# Side-chain changes in a minibinder against Corallococcus cytochrome c

The target was a cytochrome c from Corallococcus, a member of a family of heme proteins known for electron transfer.

Target sequence: MTSRWCLLSTLLLLCAPALAHAEDAAALWDKSCKNCHGPDGRAQTRMGQKESIPDMSRASWQKRESDAELRKVIANGSSHNPKMKAYKDRLTPEQMDALVGYIRTFKAKAKE

Starting binder sequence: SAEQEEMEDKARQHVRELDDMLAGGDPFQIAAFDDEDQKEYEKEAKLVQDPELKKQIYDVIERFKAAKAAA

The site on the target was rich in lysine and arginine and spanned helices and loops in three stretches: K31 to C36, Q44 to E51, and K83 to R90. The binder, a 71-residue miniprotein, met it with three helices and the loops between them. None of the binders described here was made or assayed, so all structures and effects on binding are predictions. Each step made one change to the current lead, meaning the best design up to that point.

## Step 1: D34P

The complex between the target and the D34P variant was predicted to be less tight than that of the starting design. Binder D34, in the loop before helix 3, had formed salt bridges with target K50 and K83. With proline, the binder could not be placed reliably, perhaps because the change removed the charge and constrained the loop.

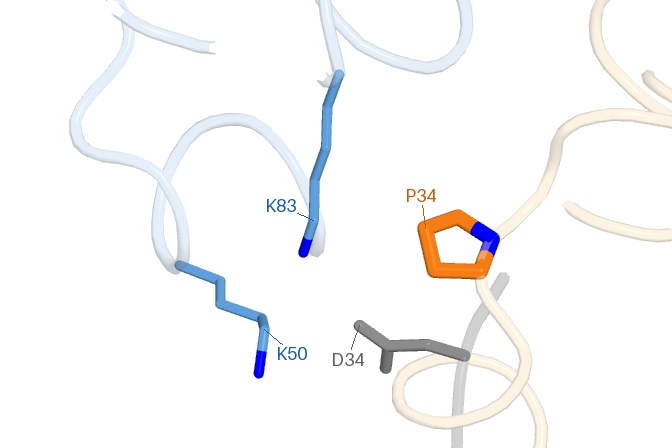
D34P with target K50 and K83, showing the old side chain in gray, the new one in orange and target residues in blue. Only one of the repeated predictions is pictured each time, with dashes for its possible hydrogen bonds; a bond that most other predictions lack is treated as absent in the text.

## Step 2: Y41R

Versus the current lead, Y41R was predicted to bind worse. The tyrosine, on binder helix 3, had rested against target R46, and the arginine variant gave no dependable model of the complex. A positive charge facing R46 probably replaced a favorable aromatic contact with repulsion.

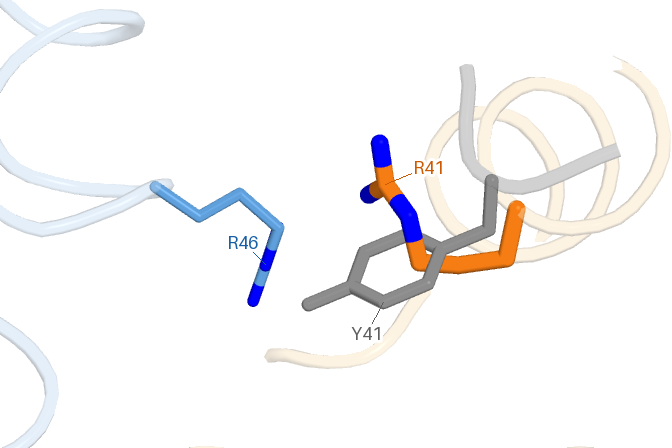
Y41R beside target R46.

## Step 3: E44I

The helix 3 change E44I left predicted binding as it was and was not retained. The glutamate had formed a salt bridge with target R46, whereas isoleucine made no lasting contact. Binder H14 also lost its hydrogen bond to R46. Both interactions therefore appeared dispensable in this design.

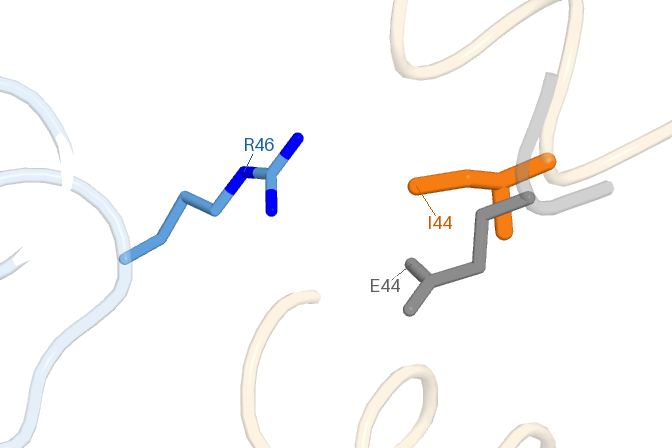
E44I beside target R46.

## Step 4: G24A

The G24A variant formed a tighter predicted complex and became the current lead. Glycine, at the end of binder helix 1, had only grazed target K31, while alanine settled against it. The added methyl group probably improved the fit to the lysine and may also have steadied the helix.

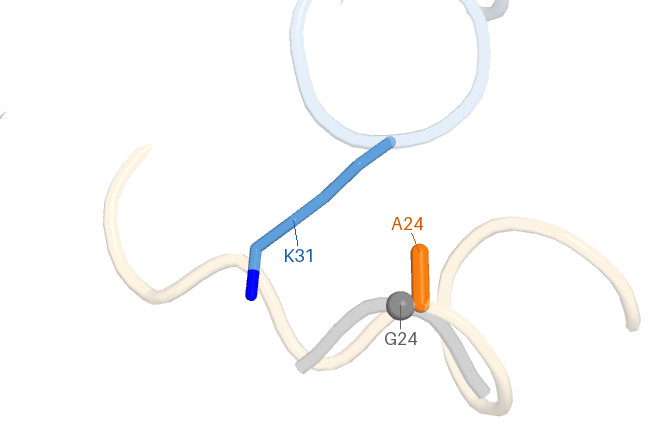
G24A beside target K31.

## Step 5: E36F

Compared with the current lead, E36F was expected to bind worse. Binder E36, on helix 3, had lain against target K50 and paired with its charge. The variant's position on the target was uncertain, suggesting that an aromatic ring could not stand in for the salt bridge.

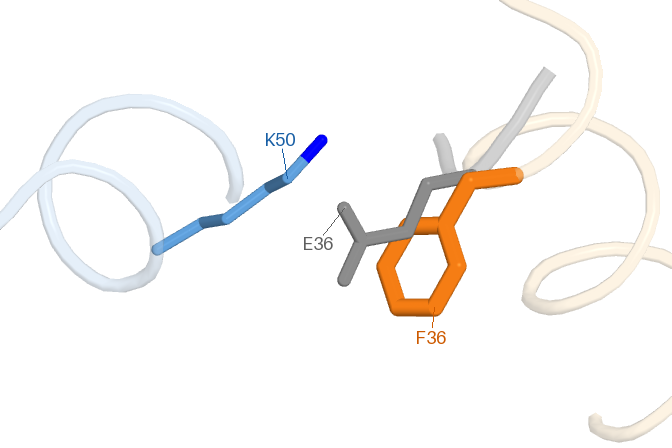
E36F beside target K50.

## Step 6: D37K

The charge reversal D37K greatly weakened predicted binding. Binder D37, on helix 3, had sat against target K50 and formed salt bridges with both K50 and K83. No reliable complex emerged with lysine, which would be expected to repel the same target residues.

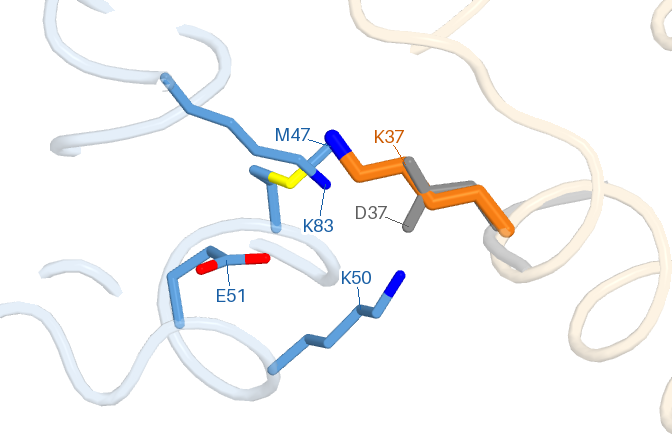
D37K, overlaid on the earlier design's pose, with target M47, K50, E51 and K83.

## Step 7: D37P

The modelled complex with the D37P variant was less tight than that of the current lead, and its arrangement was uncertain. Proline had no charge to replace the aspartate's salt bridges to target K50 and K83. Lacking a backbone amide hydrogen, it may also have disturbed binder helix 3.

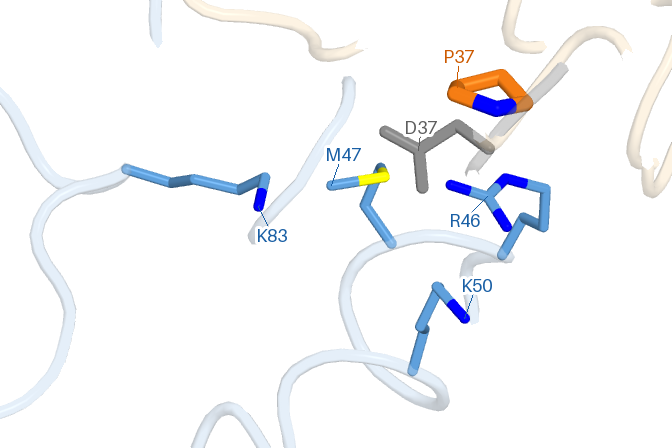
D37P with target R46, M47, K50 and K83.

## Step 8: F28N

Versus the current lead, F28N was predicted to bind better, and it was carried forward. The phenylalanine, on binder helix 2, had lain against target K85, Y87 and R90. Asparagine kept those contacts and added hydrogen bonds to target R90 and the backbone of A86. A small amide apparently suited this polar loop better than a ring did.

Nearby, binder D26 moved into closer contact with target Y87, giving up its contact with K31 and its salt bridge to R90. The backbone of binder A32 lost a hydrogen bond to target K83.

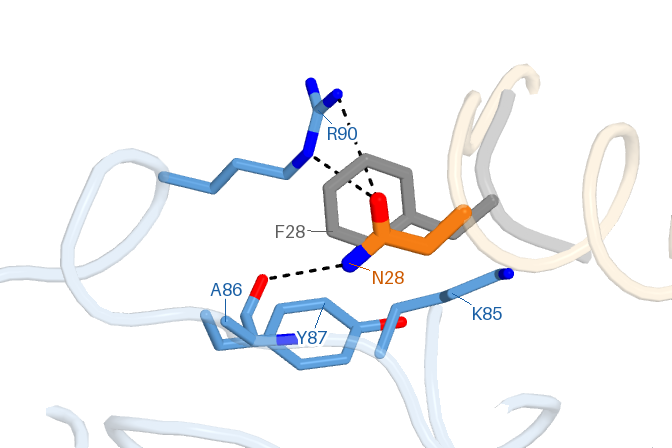
F28N with target K85, A86, Y87 and R90.

## Step 9: D37E

The conservative change D37E weakened predicted binding. Glutamate kept the salt bridges to target K50 and K83, added one to R46 and pressed against M47 and K50, while remaining near the like charge of E51. However, target R46 lost its bonds to binder H14, E44 and the E40 backbone. The longer side chain may have disturbed the arrangement around R46, offsetting its own extra contacts.

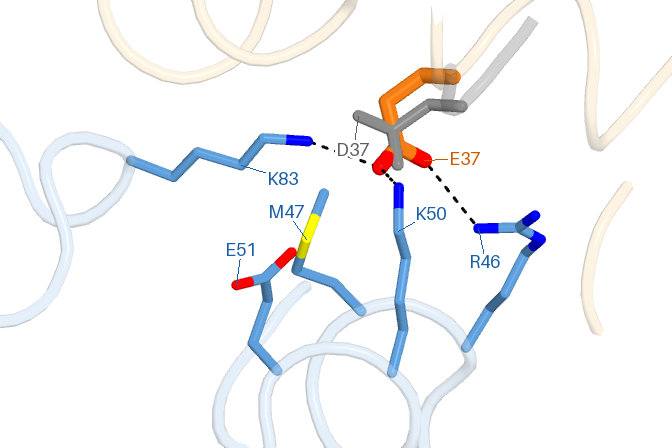
D37E with target R46, M47, K50, E51 and K83.

## Step 10: D26H

The complex with the D26H variant was predicted to be far weaker than that of the current lead. Binder D26, in the loop after helix 1, had nestled against target S32 and Y87 and hydrogen-bonded to both. Histidine left the binder without a credible placement, probably because the larger, mostly neutral ring could not reproduce those bonds.

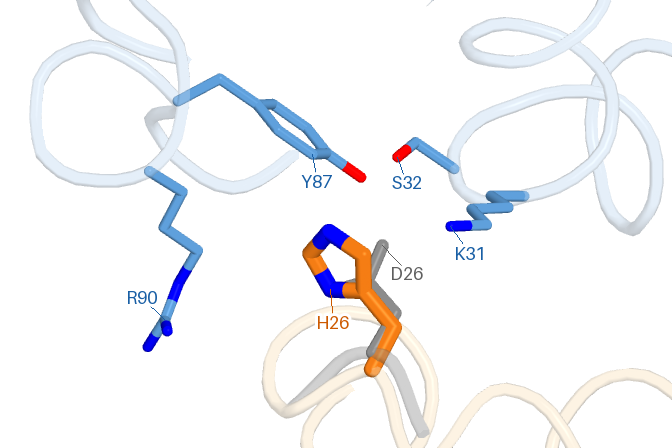
D26H with target K31, S32, Y87 and R90.

## Step 11: A11L

Relative to the current lead, A11L was computed to bind better and was kept. Alanine, on binder helix 1, had made no persistent target contact, and leucine only brushed target R46. Hydrogen bonds from binder Q13 to the target Q44 backbone and from the binder E40 backbone to R46 disappeared. The contacts did not explain the gain, although leucine may have improved the binder's internal packing.

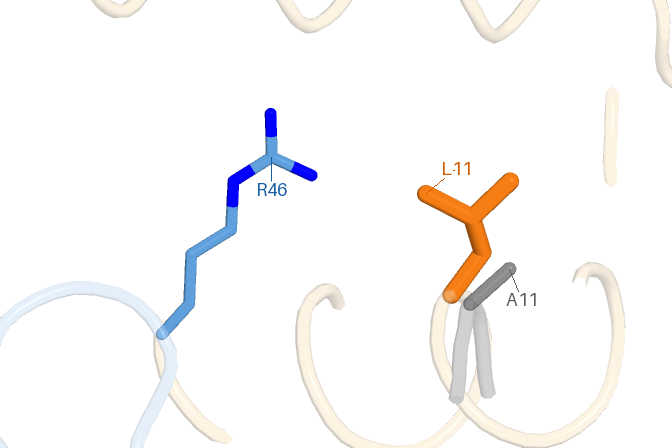
A11L beside target R46.

## Step 12: E40W

The aromatic substitution E40W sharply weakened predicted binding. In the current lead, E40 on helix 3 formed salt bridges with target R46 and K50 and lay along K50. Tryptophan merely leaned on R46, which also lost its bonds to binder H14 and E44. Since losing those neighboring bonds had been tolerated in step 3, the missing charge or added bulk at position 40 was the likelier cause.

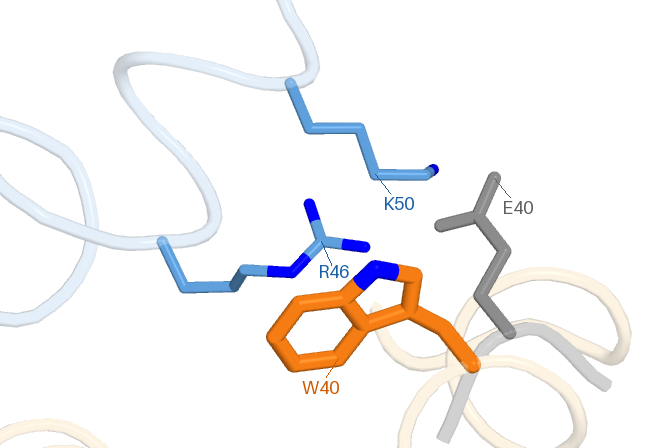
E40W with target R46 and K50.

## Step 13: D26M

The D26M variant gave a much weaker predicted complex than the current lead. Methionine touched target K31 and S32 but lacked the aspartate's hydrogen bonds to S32 and Y87. A new bond from binder Q29 to the target S32 backbone did not compensate. Together with D26H, this pointed to a need for a compact hydrogen-bond acceptor in this loop.

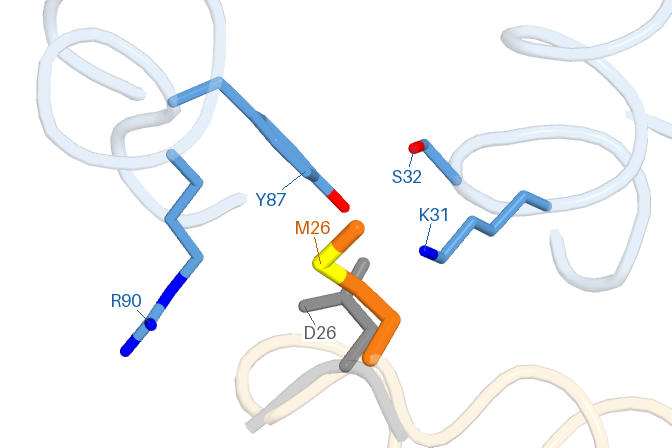
D26M with target K31, S32, Y87 and R90.

## Step 14: E17F

Versus the current lead, E17F was predicted to bind far worse. Binder E17, on helix 1, had contacted target T45 and hydrogen-bonded to the R46 backbone. Phenylalanine lay against target N35 and R46 but could not form that bond, a plausible cause of the decline. Binder A24 also lost contact with target K31, while binder Q29 and Y41 gained hydrogen bonds to the target S32 backbone and R46, respectively.

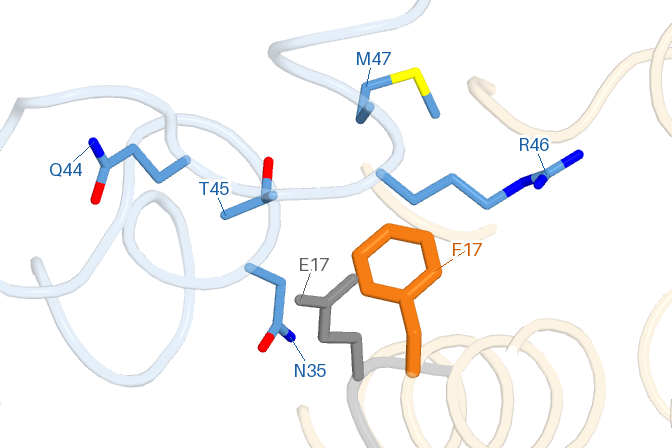
E17F with target N35, Q44, T45, R46 and M47.

## Step 15: N28D

The amide-to-acid change N28D greatly weakened predicted binding. Aspartate stayed against target K85 and formed a salt bridge with R90, but lost the Y87 contact and the hydrogen bond to the A86 backbone. Binder D26 lost its bonds to target S32 and Y87, and binder A24 left target K31, although binder D20 drew closer to target K34. The backbone bond probably required asparagine's donor group, and a second acid may have displaced nearby D26.

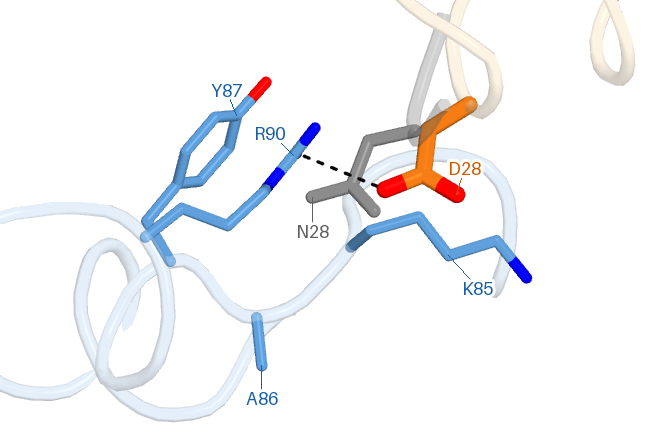
N28D with target K85, A86, Y87 and R90.

## Step 16: E17R

The complex with the E17R variant was computed to be far less tight than that of the current lead. The glutamate's contacts with target T45 and the R46 backbone gave way to a poorly defined interface. Like phenylalanine, arginine presumably could not replace a hydrogen-bond acceptor, and it also brought positive charge to a basic surface.

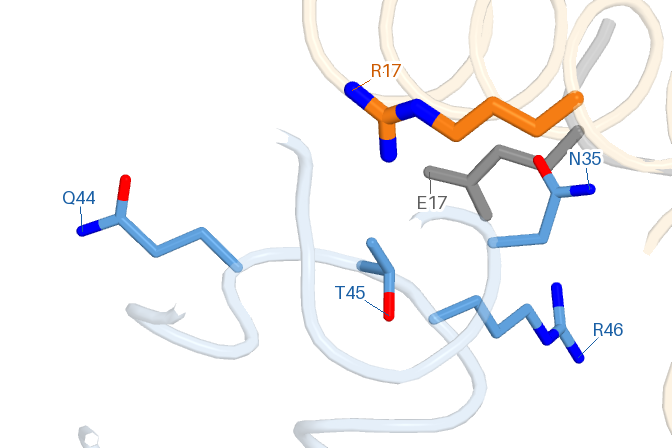
E17R, overlaid on the earlier design's pose, with target N35, Q44, T45 and R46.

## Step 17: D19N

Compared with the current lead, D19N was predicted to bind about equally well and was not adopted. Neither side chain at this helix 1 position engaged the target consistently, which probably explained why the charge mattered little.

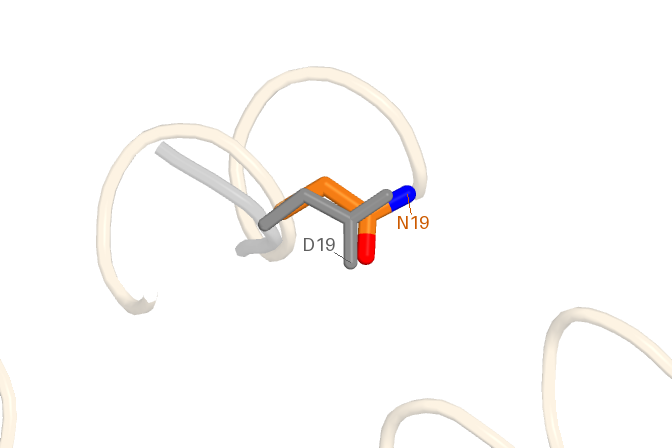
D19N, with no target residue near enough to be drawn.

## Step 18: H14W

The helix 1 change H14W weakened predicted binding. Histidine had both touched and hydrogen-bonded to target R46, whereas tryptophan only touched it. Contacts of binder A32 with target K83 and binder Y41 with R46 were also lost. Because the hydrogen bond had seemed dispensable in step 3, the larger ring may have done harm by shifting the surrounding interface.

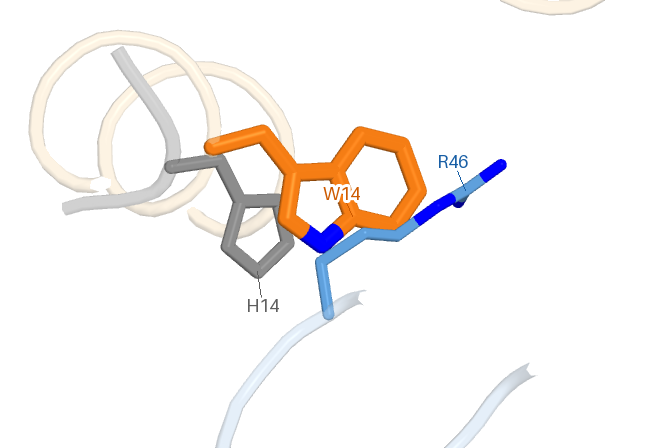
H14W beside target R46.

## Step 19: M21Q

The M21Q variant formed a looser predicted complex than the current lead. Both side chains, on binder helix 1, rested against target N35. Binder Q29 gained a hydrogen bond to the target S32 backbone, and binder D37 was no longer near the like charge of target E51. These contacts did not account for the loss, though methionine's less polar surface may have been easier to bury.

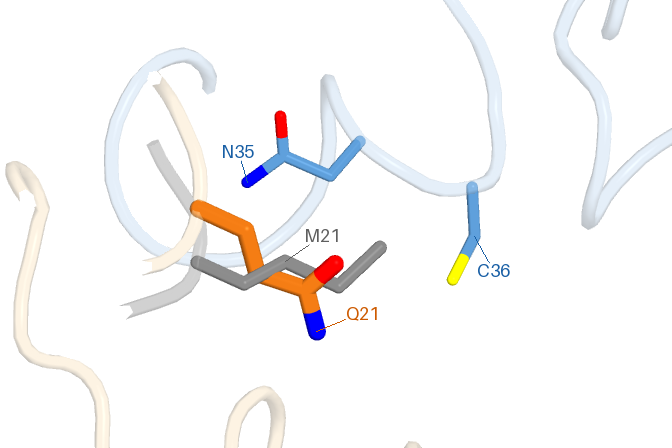
M21Q with target N35 and C36.

## The final design

The best design in the series carried A11L, G24A and F28N and was predicted to bind far better than the start, with a confidently modelled interface.

Final binder sequence: SAEQEEMEDKLRQHVRELDDMLAAGDPNQIAAFDDEDQKEYEKEAKLVQDPELKKQIYDVIERFKAAKAAA

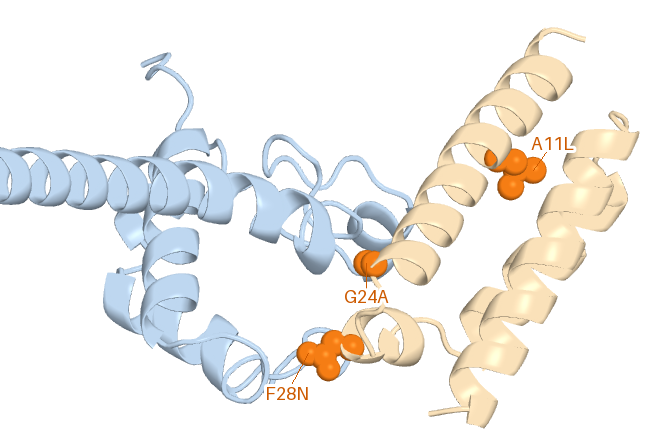
The final complex, with the target in pale blue, the binder in pale orange and side chains that differ from the start as orange spheres.

## What the target wants from a binder

The predictions favored acidic binder residues facing target R46, K50 and K83, especially D37 and E40, with aspartate preferred to glutamate at position 37. Binder D34 and E36 also outperformed their replacements, although E36 was not among the final contacts. Acidity mattered little at binder positions 44 and 19.

Specific hydrogen bonds appeared similarly important. The models favored binder E17 against the target R46 backbone, binder D26 against target S32 and Y87, and a neutral asparagine at binder position 28 against the target A86 backbone. Around these, they preferred alanine at 24 for target K31, methionine at 21 for target N35, and histidine at 14 and tyrosine at 41 for target R46. Leucine at binder position 11 was favored for reasons the contacts left unclear.

The predictions argued against positive charge at binder positions 17, 37 and 41, proline at 34 and 37, and bulky replacements at 14, 17, 26, 36 and 40. They also disfavored new salt bridges that came at the cost of surrounding hydrogen bonds, as with D37E and N28D.